# Substitutions in an antibody Fv against a DUF6572 domain-containing protein

The target is a DUF6572 domain-containing protein from Gammaproteobacteria.

Target sequence: MSIEQIEVIDAIGIDKETNEVVLTISDHLPWDDEHMFLLQDKLNTYLEFIESEQLNDVYPEALNRSVRINITCAYELSEFAFEFVQNVKNLGVNLTYDVLKS

Starting Fv, numbered sequentially along each chain: VH: EVQLVESGAEVKKPGASVKVSCKASGYTFDIHPMHWVRQAPGQRLEWMGWINTYTGETKYSQKFQDRVTITRDTSASTAYMELSSLRSEDTAIYYCARTRIRIKDPNLKPSAIWLDYWGQGTLVTVSS VL: QSALTQPASVSGSPGQSITISCTGTSSDILGYNYVSWFQQHPGKAPKLMLYDDSKRASGVSSRFSGSKSGNTASLTISGLQAEDEADYYCSSYTSSLIWVFGGGTKLTVL

Modelled complex:
Amino acid sequence: MSIEQIEVIDAIGIDKETNEVVLTISDHLPWDDEHMFLLQDKLNTYLEFIESEQLNDVYPEALNRSVRINITCAYELSEFAFEFVQNVKNLGVNLTYDVLKS
Amino acid sequence: EVQLVESGAEVKKPGASVKVSCKASGYTFDIHPMHWVRQAPGQRLEWMGWINTYTGETKYSQKFQDRVTITRDTSASTAYMELSSLRSEDTAIYYCARTRIRIKDPNLKPSAIWLDYWGQGTLVTVSS
Amino acid sequence: QSALTQPASVSGSPGQSITISCTGTSSDILGYNYVSWFQQHPGKAPKLMLYDDSKRASGVSSRFSGSKSGNTASLTISGLQAEDEADYYCSSYTSSLIWVFGGGTKLTVL
């Protein structure tokens, strides 16, 4: 599953070092305006999933754990994408990203 | 049914500290920031600061940054505001208020619904 | 000094429309940042009425509308009713994400 399936949670897991539930967005796209709108919609799906409490129903191990959203990117973020991510974090969203090396 | 329930009224002497609690229910506490706003009698609303309820990171108004500490306990879905070195002019109602994160924006400018739910307010009276 | 300036008071008769202004003292604040509007009745907590300059919060009457042009935002209340008598605050944030409130406007319904 990937960022193009807006209504899908791509992966759920536990970060054993931080004891967080991590909801991962699989982002295979090069950065452009269309990609930015996809990311925005995908993030809202993830936030709605967390807020609706569906996370605990689908993944009971999440109970009593803090939640982080991570974006696993195939491409280095553009300047605009980086600023967007920083602005989302500044709003108070627990959001991280990593860039896969090839 | 989002609810923010604050602790009861307090009477303090000058120089003391006060800690007000705000217990949240009806939503996922640690994905929505919490703000503290005060209002002295007959005066305007004053923003004091906010906390990222997940990370515990804070940002404070310059006016209060030397005396205010905002914290939270995620296991109790509760935010706290502590104001130290109290003076008579700190007599006010202290509100907690939530911000709901919503990122969808046609200009790709991340946004939120700011201060969408408020606590009932906690009266803090500072007198000799 | 507040970064947002509002008139201290406005008044109107039932059925009239009134407008409350909110102007940034810096030319950048409302030009770049969304404004929110809050209603506060005596003895009660503020209630969010409008966000994102013009969007109504859930359950807010369509008599309340918002607009913004440059560094000035406006709250308009049409079909004024007695229960609209309250204090109204605009709010926004600085480029450093510090939140500010206007000084408030007392609306009297005569």
């Amino acid at each position: 599953m990937s960022i193009e399936q807006i209504e899908v949670i791509d992966a759920i897991g536990i970060d054993k070092e931080t004891n967080e539930v991590v909801l991962t967005i699989s982002d295979h796209l090069p950065w452009d305006d269309e990609h930015m709108f996809l990311l925005q919609d995908k993030l809202n799906t993830y936030l709605e999933f967390i807020e609706s409490e569906q996370l605990n129903d689908v993944y009971p191990e999440a109970l009593n754990r803090s939640v982080r959203i991570n974006i696993t990117c195939a491409y280095e973020l553009s300047e605009f994408a980086f600023e967007f991510v920083q602005n989302v974090k500044n709003l108070g969203v627990n959001l991280t990203y990593d860039v896969l090396k090839s | 049914e989002v609810q923010l329930v604050e602790s009861g009224a307090e009477v303090k002497k000058p120089g003391a500290s006060v800690k007000v609690s705000c217990k949240a229910s009806g939503y996922t506490f640690d994905i929505h920031p919490m703000h503290w706003v005060r209002q002295a009698p007959g005066q305007r609303l004053e923003w004091m600061g906010w906390i990222n309820t997940y990370t515990g990171e804070t940002k404070y108004s310059q006016k209060f940054q030397d005396r205010v500490t905002i914290t939270r306990d995620t296991s109790a879905s509760t935010a706290y505001m502590e104001l130290s070195s109290l003076r008579s002019e700190d007599t006010a109602i202290y509100y907690c208020a939530r911000t709901r994160i919503r990122i969808k924006d046609p200009n790709l400018k991340p946004s939120a619904i700011w201060l969408d739910y408020w606590g009932q307010g906690t009266l803090v009276t500072v007198s000799s | 000094q507040s970064a947002l300036t509002q008139p201290a008071s406005v008044s109107g008769s039932p059925g009239q429309s009134i407008t409350i202004s909110c102007t940034g003292t810096s030319s950048d604040i409302l030009g770049y940042n969304y404004v929110s509007w809050f209603q506060q009745h005596p003895g009660k907590a503020p209630k969010l009425m409008l966000y994102d300059d013009s969007k109504r919060a859930s359950g807010v009457s369509s008599r309340f509308s918002g607009s913004k042009s440059g560094n000035t935002a406006s709250l308009t209340i049409s079909g004024l009713q007695a229960e609209d008598e309250a204090d109204y605050y605009c709010s926004s944030y600085t480029s450093s994400l510090i939140w500010v409130f206007g000084g408030g406007t007392k609306l009297t319904v005569l």

All binding outcomes here are computed from predicted structures, and neither the outcomes nor the structures are measured.

## Heavy Asp30Phe and Leu108Gln

With heavy Asp30Phe and Leu108Gln applied, predicted binding falls far below that of the starting design, which serves as the reference until a variant surpasses it. In the reference, Asp30 of CDR-H1 hydrogen-bonds to target Ser66, and Leu108 of CDR-H3 rests against target Met36, Phe37, Gln40 and Phe80. The variant cannot be placed reliably on the target. Phenylalanine cannot supply the hydrogen bond, and glutamine brings a polar amide to a largely nonpolar patch, so either substitution could be responsible.

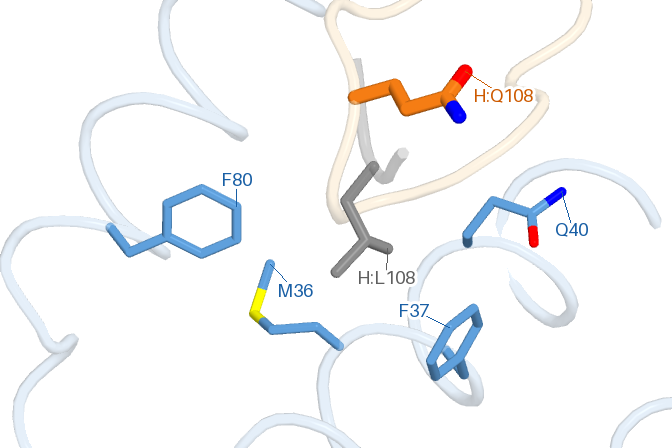
Heavy Leu108Gln, with the old side chain in gray, the new one in orange, and target Met36, Phe37, Gln40 and Phe80 in blue. Throughout, dashed lines are the polar contacts of just the one model drawn; some don't hold up in repeat predictions, and the text doesn't count them.

## Heavy Pro110Trp

The heavy Pro110Trp mutant looks like a large step backward in predicted binding. Pro110, in CDR-H3, lies against target Phe84, Asn87 and Val88 along one helix, whereas the tryptophan variant yields no dependable model of the complex. The indole may be too bulky, or the loop may need the backbone restraint that proline provides.

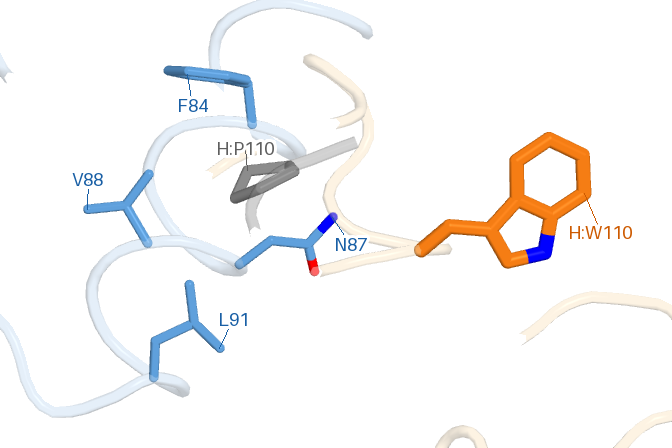
Heavy Pro110Trp laid onto the earlier design's pose, beside target Phe84, Asn87, Val88 and Leu91.

## Heavy Pro110Val

With heavy Pro110Val, the modelled complex seems much more loosely bound. Proline's contacts with the target helix again give way to an uncertain placement. Valine is small and nonpolar, so bulk alone cannot explain both results at this position. The likelier common cause is loss of the proline ring, which may shape CDR-H3.

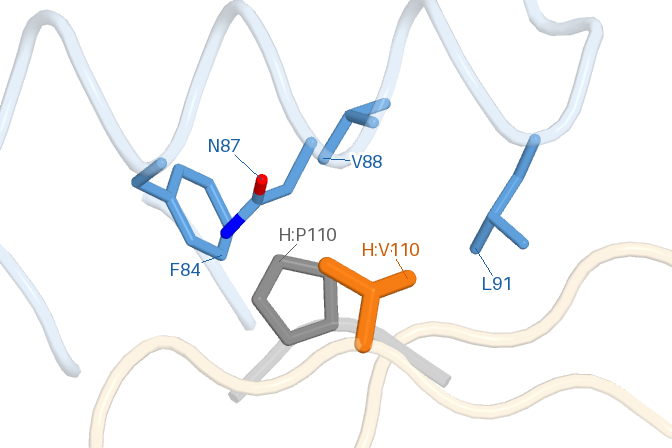
Heavy Pro110Val with target Phe84, Asn87, Val88 and Leu91.

## Heavy Ile103Trp

Heavy Ile103Trp is predicted to weaken binding greatly. Ile103, in CDR-H3, sets its side chain among target Leu47, Phe84 and Val88, while its backbone hydrogen-bonds to target Asn44. No trustworthy arrangement emerges with tryptophan, whose fused rings plausibly exceed the room in this hydrophobic pocket between helices.

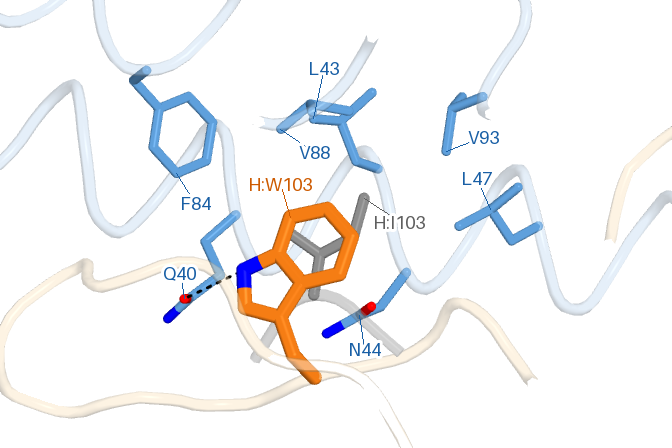
Heavy Ile103Trp with target Leu43, Asn44, Leu47, Phe84 and Val88.

## Heavy Ile103Leu

With heavy Ile103Leu applied, binding is expected to be enhanced. Leucine preserves the backbone hydrogen bond to target Asn44 and the contacts with Leu47 and Val88, but exchanges target Phe84 for Leu43. Heavy Pro110 also gains a contact with target Leu91. Moving the side-chain branch one carbon outward may let the same nonpolar volume fit the pocket better. This variant becomes the reference.

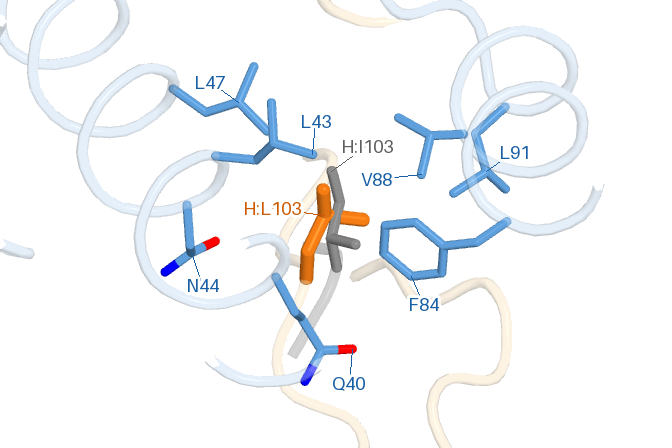
Heavy Ile103Leu with target Leu43, Asn44, Leu47, Phe84 and Val88.

## Heavy Leu103Phe and Ile113Val

The mutant combining heavy Leu103Phe and Ile113Val looks like an improvement in predicted binding. Phe103 keeps leucine's contacts and backbone hydrogen bond, and extends its packing to target Gln40, Asn44 and Phe84. Further along CDR-H3, Val113 only grazes target Leu91, where Ile113 has no consistent partner.

Elsewhere, heavy Ile31 and Pro33 gain contacts with target Leu47 and Gly92, respectively, and heavy Arg100 forms a salt bridge with target Glu51. Hydrogen bonds from heavy Thr28 and His32 disappear, as does the contact between heavy Ile101 and target Val93. Fuller occupation of the pocket by the phenyl ring is a reasonable explanation, although the two substitutions are not tested separately. Both are carried into the new reference.

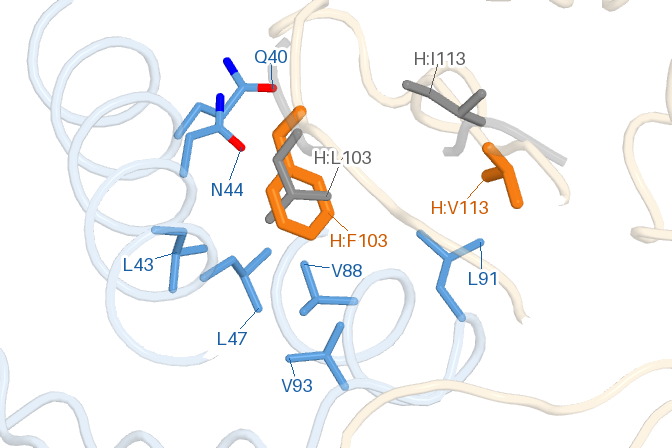
Heavy Leu103Phe and Ile113Val with target Gln40, Leu43, Asn44, Leu47, Val88 and Leu91.

## Heavy Asn52Thr and Arg100Tyr

With heavy Asn52Thr and Arg100Tyr, the predicted complex seems far more loosely bound. In CDR-H2, threonine meets target Gly92 just as asparagine does. In CDR-H3, however, the salt bridges from Arg100 to target Glu48 and Glu51 are replaced by a marginal tyrosine contact with Glu51.

The Fv also shifts on the target: heavy Thr28, Asp30 and Pro33 lose contacts, while heavy His32 and Leu108 gain some. Removing a positive charge beside two glutamates is the more evident chemical cost, but a contribution from Asn52Thr cannot be excluded.

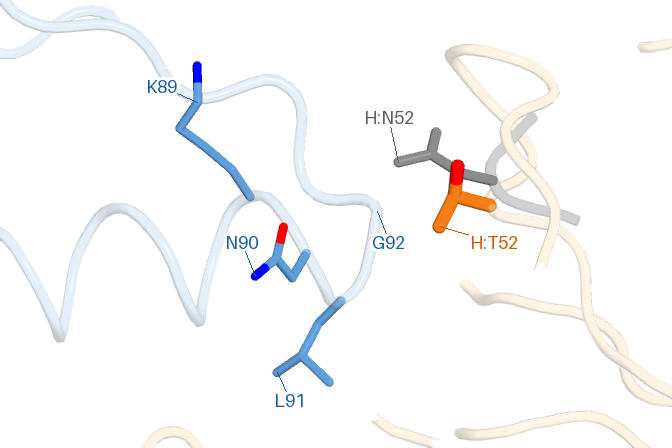
Heavy Asn52Thr with target Lys89, Asn90, Leu91 and Gly92.

## Heavy Phe103Tyr

Heavy Phe103Tyr sharply weakens computed binding. Phe103 is surrounded by target Gln40, Leu43, Asn44, Leu47, Phe84 and Val88, but the tyrosine variant has no well-defined position on the target. The only addition is a hydroxyl, which probably makes the side chain too long or buries a polar group without a partner. Together with the tryptophan result, this suggests a pocket with firm limits on size and polarity.

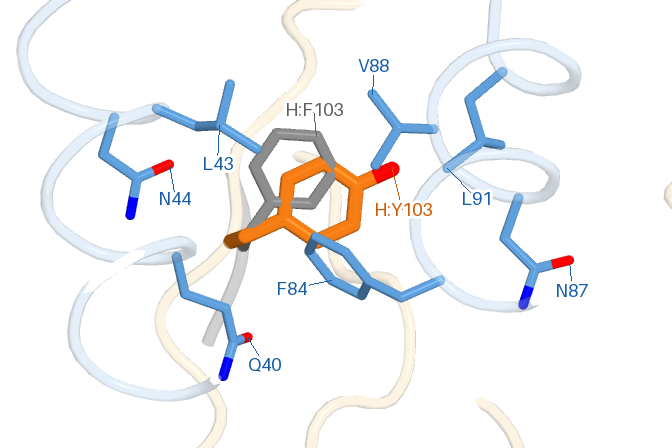
Heavy Phe103Tyr with target Gln40, Leu43, Asn44, Phe84, Asn87 and Val88.

## Heavy Ser111Tyr

With heavy Ser111Tyr applied, predicted binding is roughly maintained. Ser111 of CDR-H3 scarcely reaches target Leu91, whereas tyrosine lies against it, and heavy Pro106 gains a contact with target Phe80. The added packing brings no clear benefit, perhaps because it is peripheral, and the reference keeps serine.

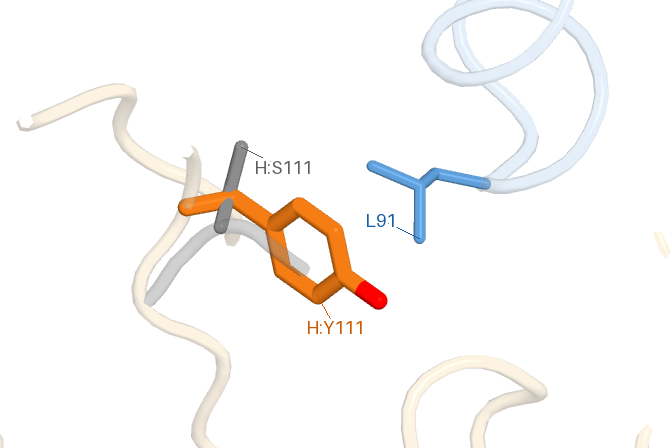
Heavy Ser111Tyr with target Leu91.

## Heavy Asp30Gly and Arg102Tyr

The mutant carrying heavy Asp30Gly and Arg102Tyr looks like a major setback for predicted binding. In the reference, Asp30 hydrogen-bonds to target Ser66, while Arg102 of CDR-H3 lies against target Asn44 and forms salt bridges with Glu48 and Glu51. The variant's placement is too uncertain to assign contacts. Glycine removes a hydrogen-bonding side chain and tyrosine removes a complementary charge, so either loss, or both, may matter.

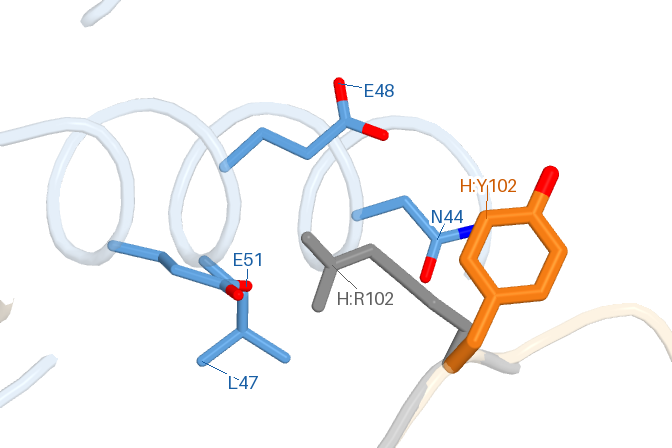
Heavy Arg102Tyr with target Asn44, Leu47, Glu48 and Glu51.

## Heavy Ile31Phe

With heavy Ile31Phe, the modelled complex seems more tightly bound. Ile31 of CDR-H1 contacts the helical target residues Leu47 and Ile50. Phenylalanine retains both and also reaches target Val67 and Ile69 on a strand and Asn94 in a loop, while heavy Thr28 loses its contact with target Ile50. The ring appears to suit this mostly hydrophobic surface, although its wider reach need not be the cause of the gain. This variant becomes the reference.

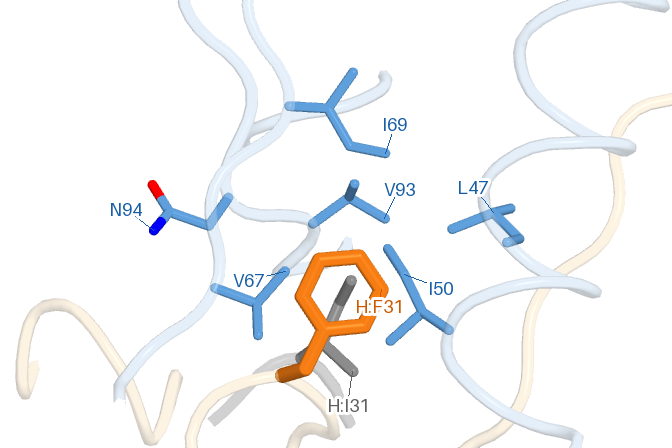
Heavy Ile31Phe with target Leu47, Ile50, Val67, Ile69 and Asn94.

## Heavy Phe31Val

Heavy Phe31Val has little effect on predicted binding. Of phenylalanine's target partners, valine retains only Ile50. Heavy Thr28 also loses target Val67, while heavy Tyr54 gains a hydrogen bond to target Asn94. That bond may compensate in part, but the contacts do not explain why valine matches phenylalanine when isoleucine does not. The reference keeps Phe31.

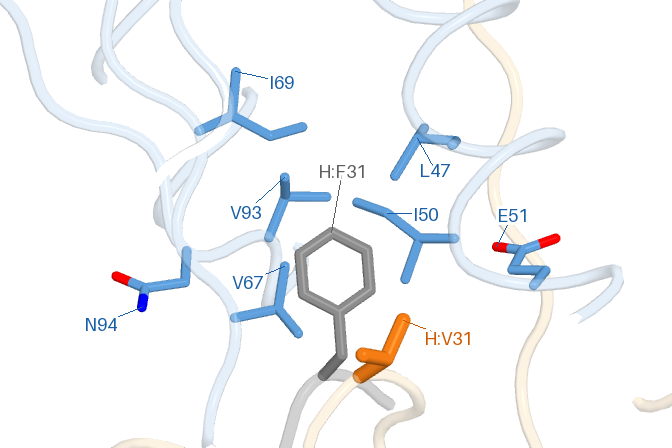
Heavy Phe31Val with target Leu47, Ile50, Val67, Ile69 and Asn94.

## Heavy Lys109Phe

With heavy Lys109Phe applied, binding is expected to stay about the same. Lys109 of CDR-H3 has no persistent contact with the target. Phenylalanine settles against target Asn87 and Leu91, but heavy Asn107 loses its contact with target Phe80. The gain and loss may offset each other, and the substitution is not retained.

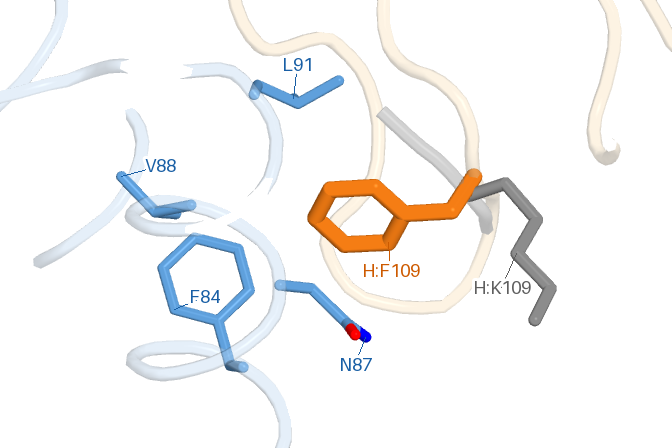
Heavy Lys109Phe with target Phe84, Asn87, Val88 and Leu91.

## Heavy Ile101Val and Lys109Phe

The mutant with heavy Ile101Val and Lys109Phe looks essentially neutral for predicted binding. Val101 of CDR-H3 preserves isoleucine's contact with target Leu91, and Phe109, replacing the unengaged lysine, here meets only target Asn87. Since Lys109Phe alone is also neutral, position 101 seems to tolerate the loss of a methyl group. Neither substitution is carried forward.

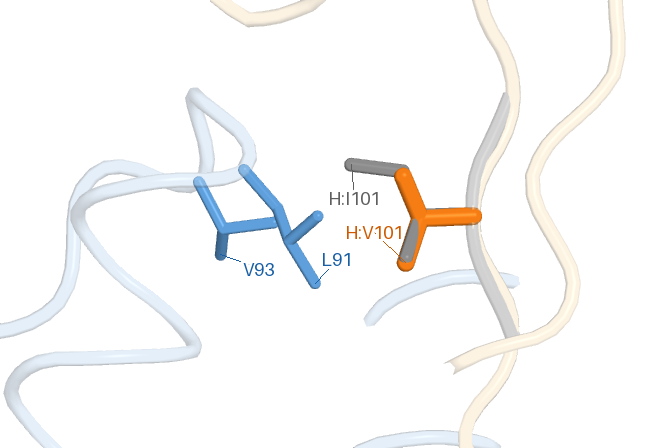
Heavy Ile101Val with target Leu91 and Val93.

## Heavy Leu108Pro

With heavy Leu108Pro, the predicted complex seems about as tightly bound. Leu108 has no stable target contact in the current reference, where heavy Pro106 covers much of the patch that it occupies in the starting design. Pro108 meets target Phe80, Glu83 and Phe84 and makes a backbone hydrogen bond to target Asn87. Heavy Pro106 and Asn107 meanwhile lose target Met36 and Phe80, respectively. The loop apparently redistributes its contacts without net gain, and the reference is unchanged.

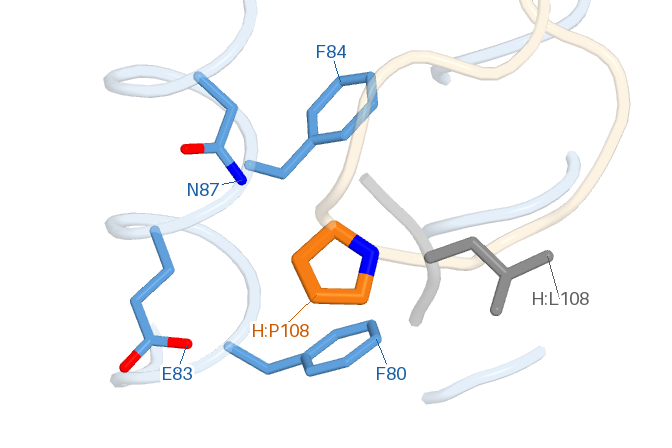
Heavy Leu108Pro, with the old binder laid onto the new pose, beside target Phe80, Glu83, Phe84 and Asn87.

## The design with heavy Ile31Phe, Ile103Phe and Ile113Val

The best design carries heavy Ile31Phe, Ile103Phe and Ile113Val with an unaltered light chain. It is predicted to bind far better than the starting Fv, and its interface is modelled with confidence.

Final sequence: VH: EVQLVESGAEVKKPGASVKVSCKASGYTFDFHPMHWVRQAPGQRLEWMGWINTYTGETKYSQKFQDRVTITRDTSASTAYMELSSLRSEDTAIYYCARTRIRFKDPNLKPSAVWLDYWGQGTLVTVSS VL: QSALTQPASVSGSPGQSITISCTGTSSDILGYNYVSWFQQHPGKAPKLMLYDDSKRASGVSSRFSGSKSGNTASLTISGLQAEDEADYYCSSYTSSLIWVFGGGTKLTVL

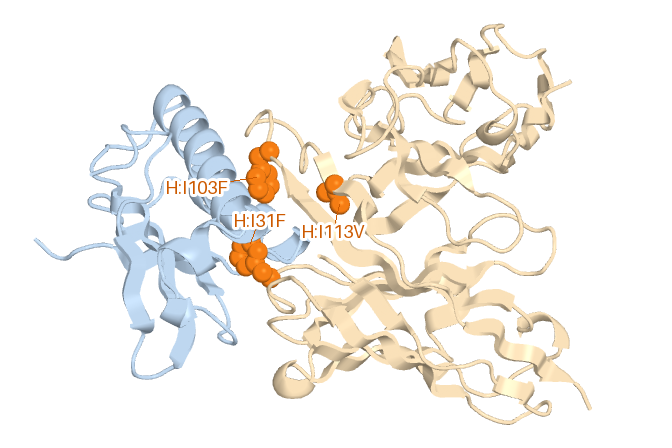
The whole final complex, with the target in pale blue, the binder in pale orange, and the side chains that differ from the start as orange spheres.

## What the target wants from a binder

The predictions favor a heavy-chain interface centered on position 103, whose backbone hydrogen-bonds to target Asn44 and whose side chain sits among target Gln40, Leu43, Leu47, Val88 and Leu91. Leucine is preferred to isoleucine there, and phenylalanine, introduced alongside heavy Val113, fares best. At heavy 31, facing target Ile50 and its neighbors, phenylalanine improves on isoleucine, although valine does about as well. At heavy 101, either isoleucine or valine appears sufficient against target Leu91.

The favored designs also keep heavy Arg100 and Arg102 opposite target Glu48 and Glu51, and heavy Asp30 beside target Ser66, though the evidence for each comes from paired substitutions. Heavy Tyr54, hydrogen-bonded to target Glu20, and heavy Pro106, against target Met36 and Phe37, extend the interface but remain untested.

The predictions argue against tyrosine or tryptophan at heavy 103, against replacing heavy Pro110, at least in the starting loop, and more tentatively against removing the arginine charges. Extra packing from heavy 108, 109 or 111 is tolerated but brings no clear predicted gain.